Substitutions in a minibinder against a DUF3828 domain-containing protein

The target is a DUF3828 domain-containing protein.

Target sequence: MTNRLFMALLWPLVSLAAANDVPAPVTAAVQFNQWYIEQVARGKAPLTDYAGLSRYVTAGTLQKLKAQAALDPNDYDVPDVDMFIKAQGVGDDWQQITAVASDADAACNNVYIAFGKKQDHIVIDCMVEEGNVWKVHSVASVAFSRNLPHP

Starting binder sequence: SYEWLEGLSNDELVEALKELAEELARENGLDPDGVKVDVDPDFRIPPEALIRMLERAREAIEAAQ

Co-folded model of the target and the binder:
């Protein structure tokens, strides 16, 4: 069956055409991820830098992050990856950050952020407006193994 | 159409995304056990974002061939 989804391949690339025309939620998502990776590269722990995070992350999400950090790990499951980059560590070239697509839906402006030269680690930032500032509400990722199954 | 996704809870949407991604991996000769899905508990996955995630994944698989 050759059911090709031609329409889905064409629509998101327009939003990346010009830097001076970059939509505000895309700019905000790129700026956040640039700041975040730079902090990690400097040996900082931005996941617990609540003052720094408050510039980029919604107040509600920041409150949930603080509440999760206060939970007793003996009584609650602790996430095994960093919520913002969806990885246990940062690759050598992840300071190279690219917004590869964006689209809006009823809940948020979704910005697809690729880390690294190969753009093979992508997260989706749900951006919402809080007091005229676009901020990260939540993050998702999907990744595939490039290794083929053994015969 | 993915209209059936709009009535699902976040946990159900994450499971649906994983199942669809595993099927995509199988269709393209990739290991379905290598699919990794990580979604914040309060990330509301609209159907368009789920479709976009799957199509982005398909593009990456095709580029690797």
């Amino acid at each position: 069956m050759t059911n090709r989804l031609f329409m889905a391949l064409l629509w998101p690339l327009v939003s990346l055409a010009a830097a001076n025309d970059v939509p505000a939620p895309v700019t905000a998502a790129v700026q956040f991820n640039q700041w975040y990776i730079e902090q990690v590269a400097r040996g900082k722990a931005p996941l617990t830098d609540y003052a720094g995070l408050s510039r980029y992350v919604t107040a509600g999400t920041l409150q949930k992050l603080k509440a999760q950090a206060a939970l007793d790990p003996n009584d609650y499951d602790v996430p095994d990856v960093d919520m913002f980059i969806k990885a246990q560590g940062v690759g050598d070239d992840w300071q190279q950050i690219t917004a590869v697509a964006s689209d809006a839906d009823a809940a948020c402006n979704n910005v697809y952020i690729a880390f690294g030269k190969k753009q093979d680690h992508i997260v989706i930032d749900c951006m919402v407006e809080e007091g005229n500032v676009w901020k990260v509400h939540s993050v998702a990722s999907v990744a595939f193994s490039r290794n083929l199954p053994h015969p | 159409s993915y209209e059936w996704l709009e009535g699902l809870s976040n946990d159900e949407l994450v499971e649906a995304l994983k199942e669809l991604a595993e099927e995509l991996a199988r269709e393209n000769g990739l290991d379905p056990d290598g699919v990794k899905v990580d979604v914040d508990p309060d990330f509301r996955i609209p159907p368009e974002a789920l479709i976009r995630m799957l199509e982005r994944a398909r593009e990456a698989i095709e580029a690797a061939q």

All structures and binding effects described here are computed predictions, and none has been measured.

The first candidate puts tyrosine in place of both Val35 and Asp42 of the binder, for a predicted loss against the template (the best design so far, initially the starting one). Val35 rests on the target's Phe144, and Asp42 forms a salt bridge with its Lys64. With the tyrosines, the binder has no reliable placement. Crowding or the missing charge could be responsible.

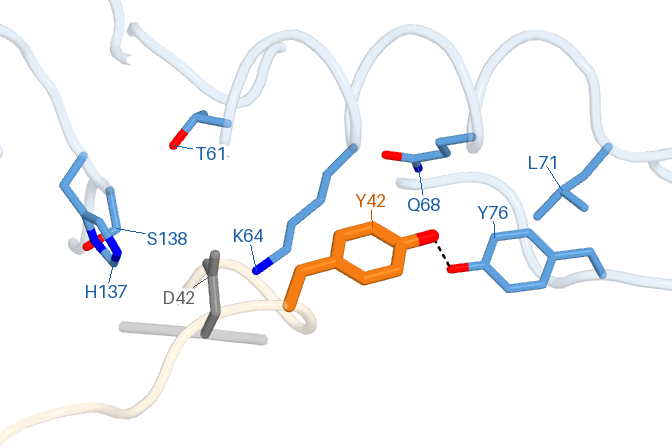
Tyrosine (orange) in place of the binder's Asp42 (gray), with target residues including Lys64, Gln68 and His137 in blue. Here and below, any dashes link polar atoms that lie close in one sampled model; a bond that most other predictions lack is treated as absent in the text.

Asparagine in place of Asp31, with isoleucine in place of Phe43, gives a predicted loss. In the template, Asp31 touches the target's Pro149, while Phe43 reaches from a loop onto its Ile124, Cys126, Ser138, Val139 and Ala140. The new binding arrangement is uncertain. Branched isoleucine may cover that patch poorly, though neither substitution is tested alone.

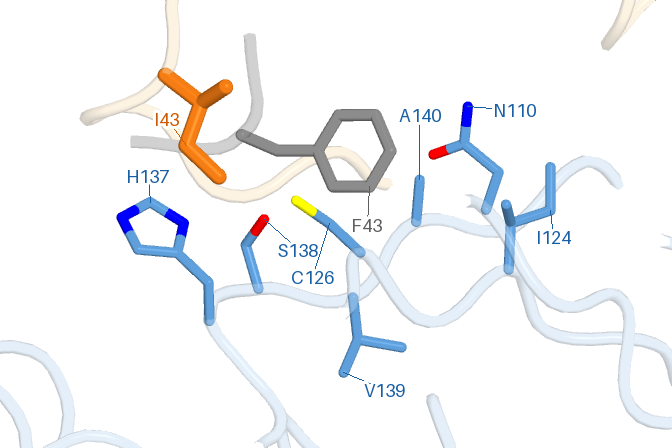
Isoleucine in place of Phe43, with the target's Ile124, Cys126 and Val139.

Phenylalanine in place of Ala57, in the binder's third helix, brings a large predicted gain and makes a new template. Alanine touches only the target's Phe144, whereas the ring also reaches Val142 and Ala143, probably filling spare room over a nonpolar surface. Elsewhere, binder Lys36 gains contact with target Ser145, and binder Ala21 loses contact with target Phe144.

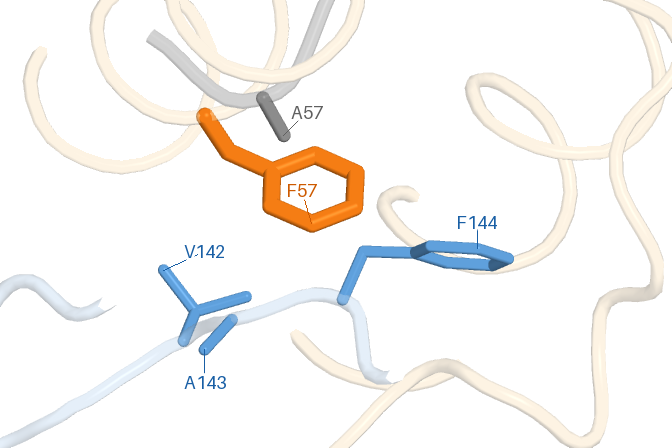
Phenylalanine in place of Ala57, beside the target's Val142, Ala143 and Phe144.

With threonine in place of Asp38, on the binder's strand, the result is a predicted loss, so the template stays. Threonine keeps the backbone hydrogen bond to the target's Ser141 and still touches its Lys86. A like-charge approach to target Asp80 disappears, but so does the salt bridge to Lys86, which may matter more. Binder Lys36 also loses its contact with target Ser145.

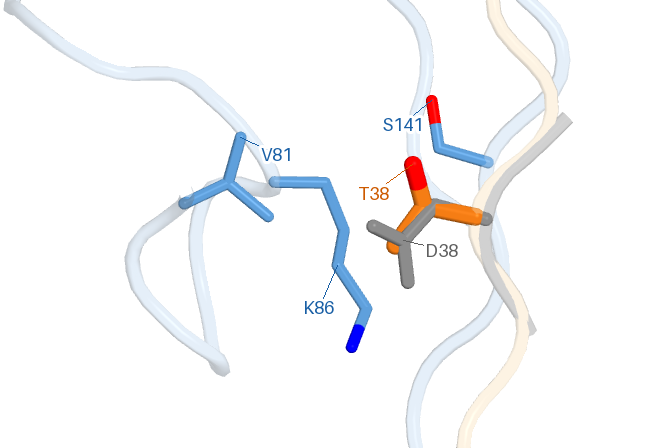
Threonine in place of Asp38, with the target's Val81, Lys86 and Ser141.

Isoleucine in place of Asp40 causes a large predicted loss. Just past the binder's strand, this aspartate pairs with the target's Lys86, lies against its Met83, Ser138 and Val139, and hydrogen-bonds to the Val139 backbone through both main chain and side chain. Isoleucine offers neither a charge nor a side-chain hydrogen bond, which likely explains why no convincing complex emerges.

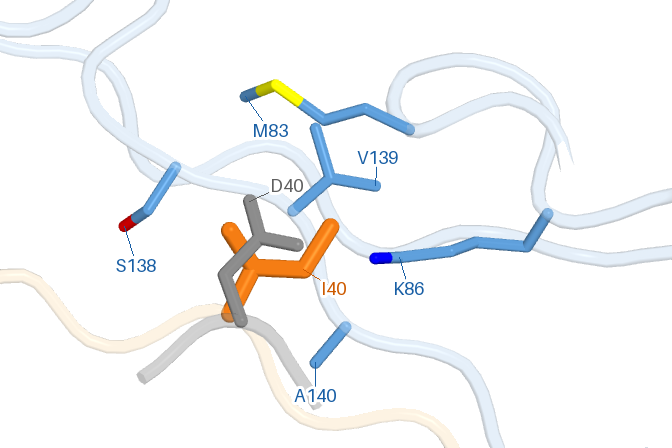
Isoleucine in place of Asp40, laid onto the template's pose near the target's Met83, Lys86 and Val139.

The next candidate combines serine in place of Asp33, threonine in place of Asp38 and lysine in place of Arg52. It yields a predicted gain, and all three enter the template. Loop position 33 has no lasting target contact before or after. Thr38 again gives up the salt bridge to target Lys86, and Lys52 touches target Asp103 where arginine formed a salt bridge. These contacts do not explain the gain. Since Thr38 alone was unfavorable, the benefit presumably comes from the other substitutions or the combination.

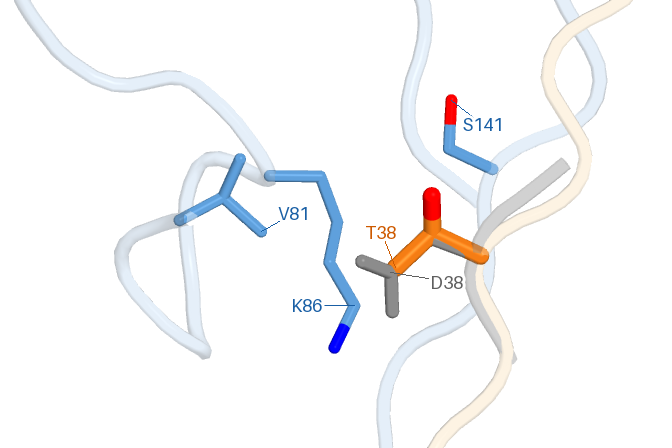
Threonine in place of Asp38, beside the target's Val81, Lys86 and Ser141.

Leucine in place of Ala49 and serine in place of Ala64, both in the third helix, produce a predicted gain and are carried forward. Ala49 touched the target's Asp105, while the longer leucine meets its Asn110. Ala64 only grazed target Arg146, to which serine now forms a hydrogen bond. Either the packing or the polar contact could supply the benefit.

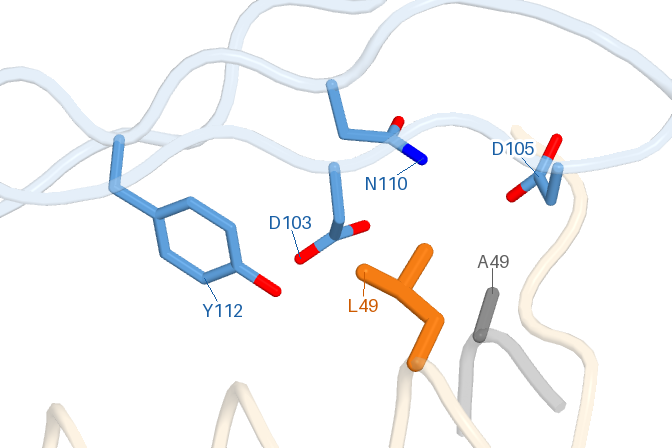
Leucine in place of Ala49, among the target's Asp103, Asp105, Asn110 and Tyr112.

Methionine in place of Phe43 leaves predicted binding about level, and the template keeps phenylalanine. Methionine covers the same target patch around Ile124 and Cys126, suggesting that a long, flexible nonpolar chain can stand in for the ring. Binder Met53 adds contacts with target Ala140 and Ser141, and binder Arg56 with target Val100, without a net benefit.

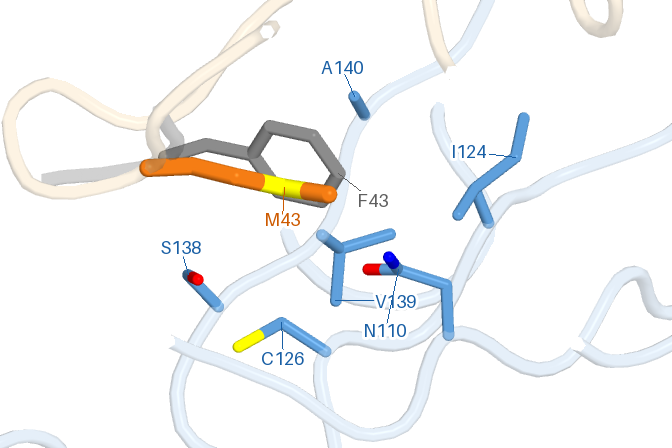
Methionine in place of Phe43, with the target's Ile124, Cys126 and Ala140.

For leucine in place of Lys36 together with tyrosine in place of Met53, the predicted loss is large. In the template, Lys36 bonds backbone to backbone with the target's Ala143, and Met53 leans from the third helix onto its Ile124. The candidate cannot be positioned with confidence. A rigid tyrosine may not fit where methionine does, although removing the lysine could also contribute.

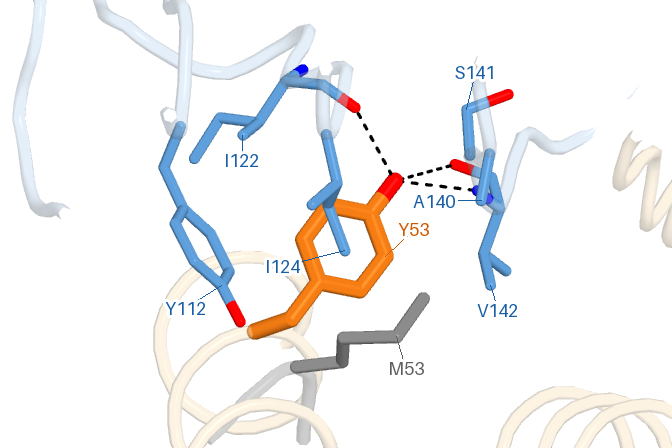
Tyrosine in place of Met53, near the target's Tyr112, Ile124 and Val142.

Aspartate in place of Thr38 and alanine in place of Ser64 restore two starting residues, with essentially no predicted change, so the template stands. Asp38 recovers the salt bridge to the target's Lys86, while Ala64 trades the hydrogen bond to target Arg146 for contact with target Asp120. The two effects may cancel.

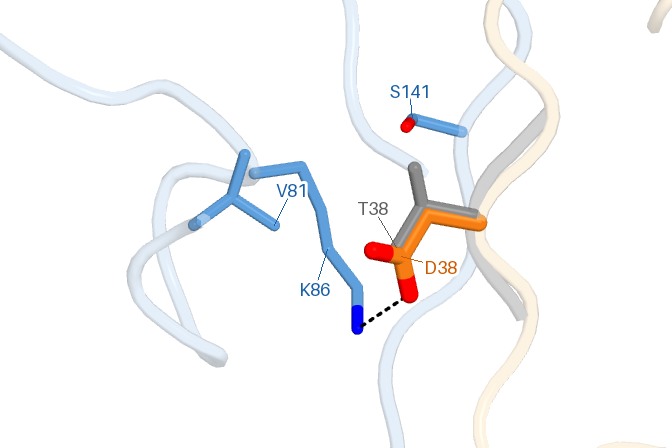
Aspartate in place of Thr38, with the target's Val81, Lys86 and Ser141.

A candidate with isoleucine in place of Leu17 and valine in place of both Lys36 and Met53 shows a large predicted loss. Leu17, in the second helix, normally meets the target's Val142, while the other two engage its Ala143 and Ile124. No dependable structure shows what replaces these contacts. Valine at 53 may be too short to reach, but the three effects cannot be separated.

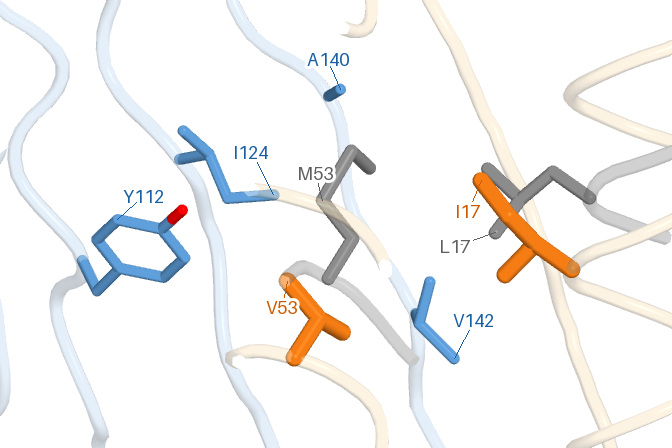
Valine in place of Met53 and isoleucine in place of Leu17, with the target's Ile124, Ala140 and Val142.

Glutamate in place of Phe43, paired with alanine in place of Ser64, leads to a large predicted loss. The binder gives up the ring on the target's Ile124 patch and the hydroxyl that bonds to its Arg146, and the binding mode becomes unclear. Because other designs accommodate Ala64, the likelier cause is a charge placed against a mostly nonpolar surface.

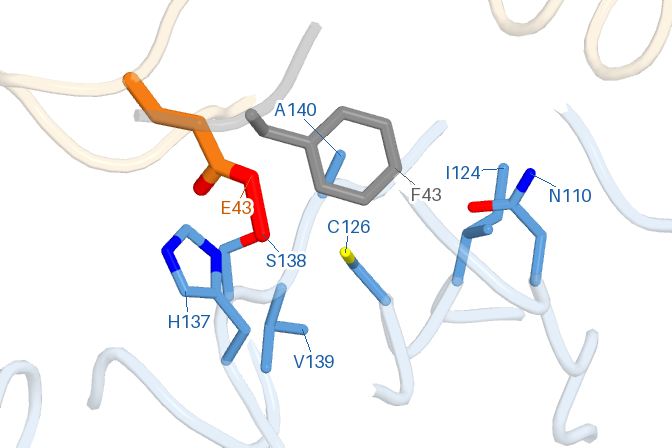
Glutamate in place of Phe43, beside the target's Ile124, Cys126 and Val139.

Histidine in place of Gly34, in the loop before the binder's strand, is predicted to be roughly neutral and is not kept. The backbone hydrogen bond to the target's Ser145 persists, and histidine adds a bond to that residue's backbone and a contact with target Phe144. Their value may be offset by losing glycine's freedom to adopt unusual backbone angles.

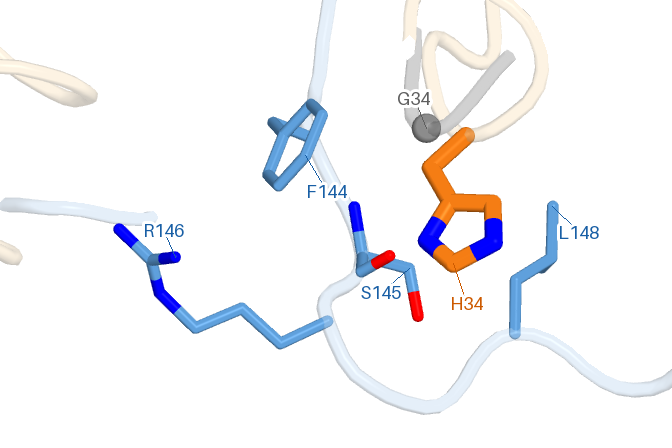
Histidine in place of Gly34, near the target's Phe144, Ser145 and Arg146.

Putting glutamate in place of Lys36 and tyrosine in place of Phe57 results in a large predicted loss. The first reverses a charge where the binder's strand pairs with target Ala143. The second adds a hydroxyl to the ring lying on target Val142, Ala143 and Phe144. Burying that polar group could be costly, but the modelled complex is too uncertain to show which substitution matters.

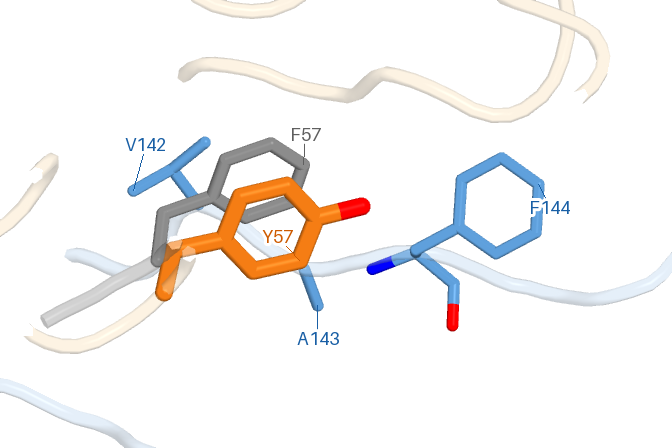
Tyrosine in place of Phe57, laid onto the template's pose beside the target's Val142, Ala143 and Phe144.

Phenylalanine in place of Ile61 comes out as a predicted loss. Both side chains touch the target's Phe144, so the ring finds no new partner, and binder Ser64 loses its hydrogen bond to target Arg146. The extra bulk may nudge the end of the third helix out of position.

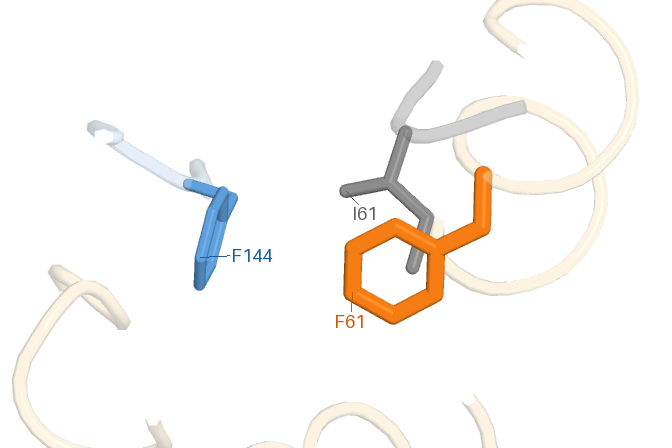
Phenylalanine in place of Ile61, with the target's Phe144.

Histidine in place of Lys36, aspartate in place of Thr38 and tyrosine in place of Phe57 together give a predicted loss. His36 keeps the backbone bond to target Ala143, Asp38 regains the salt bridge to target Lys86, and binder Arg56 picks up contact with target Ala101. Tyr57, however, touches only the target's Phe144 and no longer its Val142 or Ala143. That smaller footprint resembles alanine's and is a plausible cause, though tyrosine is never tested alone.

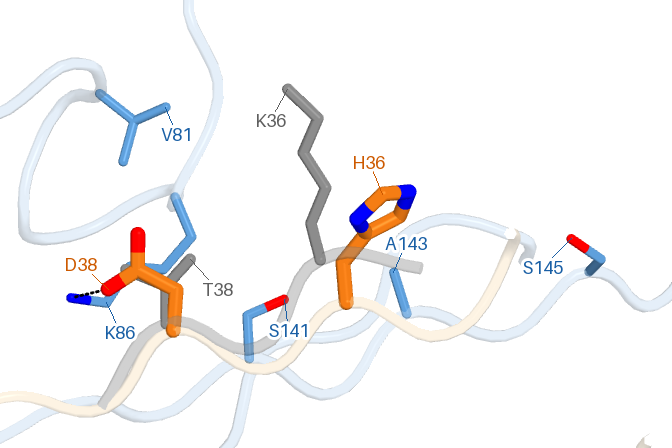
Aspartate in place of Thr38 and histidine in place of Lys36, with the target's Lys86, Ser141 and Ala143.

The best design overall is the template carrying Ser33, Thr38, Leu49, Lys52, Phe57 and Ser64. It shows a large predicted gain over the start and has a confidently modelled interface.

Final binder sequence: SYEWLEGLSNDELVEALKELAEELARENGLDPSGVKVTVDPDFRIPPELLIKMLERFREAIEASQ

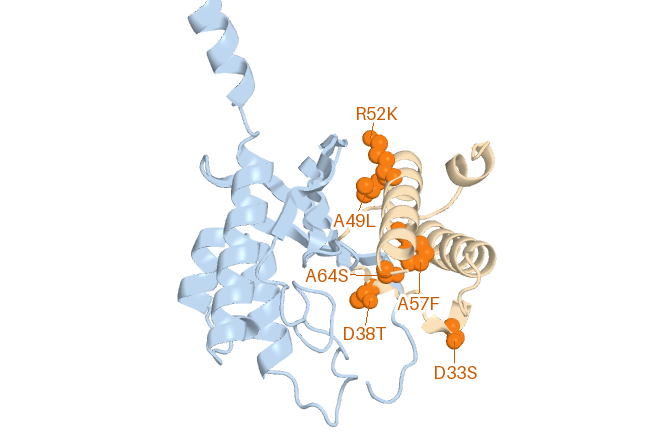
The whole final complex, with the target pale blue, the binder pale orange and the side chains that differ from the start as orange spheres.

Against this target, the predictions favor a binder whose residues 34 to 40 pair backbone to backbone with the target's Val139 to Ser145, with nonpolar side chains covering the surface alongside. The clearest benefit comes from phenylalanine at binder position 57, spanning target Val142 to Phe144. Binder position 43 suits phenylalanine or methionine over target Ile124 and Cys126, and the binder's Leu17, Val35, Met53 and Ile61 complete the packing.

Among polar contacts, the predictions most strongly favor keeping binder Asp40, which engages target Lys86 and the Val139 backbone. In the final model, binder Asp42 and Lys52 also form salt bridges with target Lys64 and Asp103, respectively. The binder's Leu49 and Ser64 are favored as a pair, and its position 38 accepts aspartate or threonine, with aspartate ahead when compared alone.

The predictions argue against isoleucine at binder position 40 and phenylalanine at 61. Less certainly, because they come with other substitutions, they also disfavor glutamate or isoleucine at 43, tyrosine or valine at 53, and tyrosine at 57.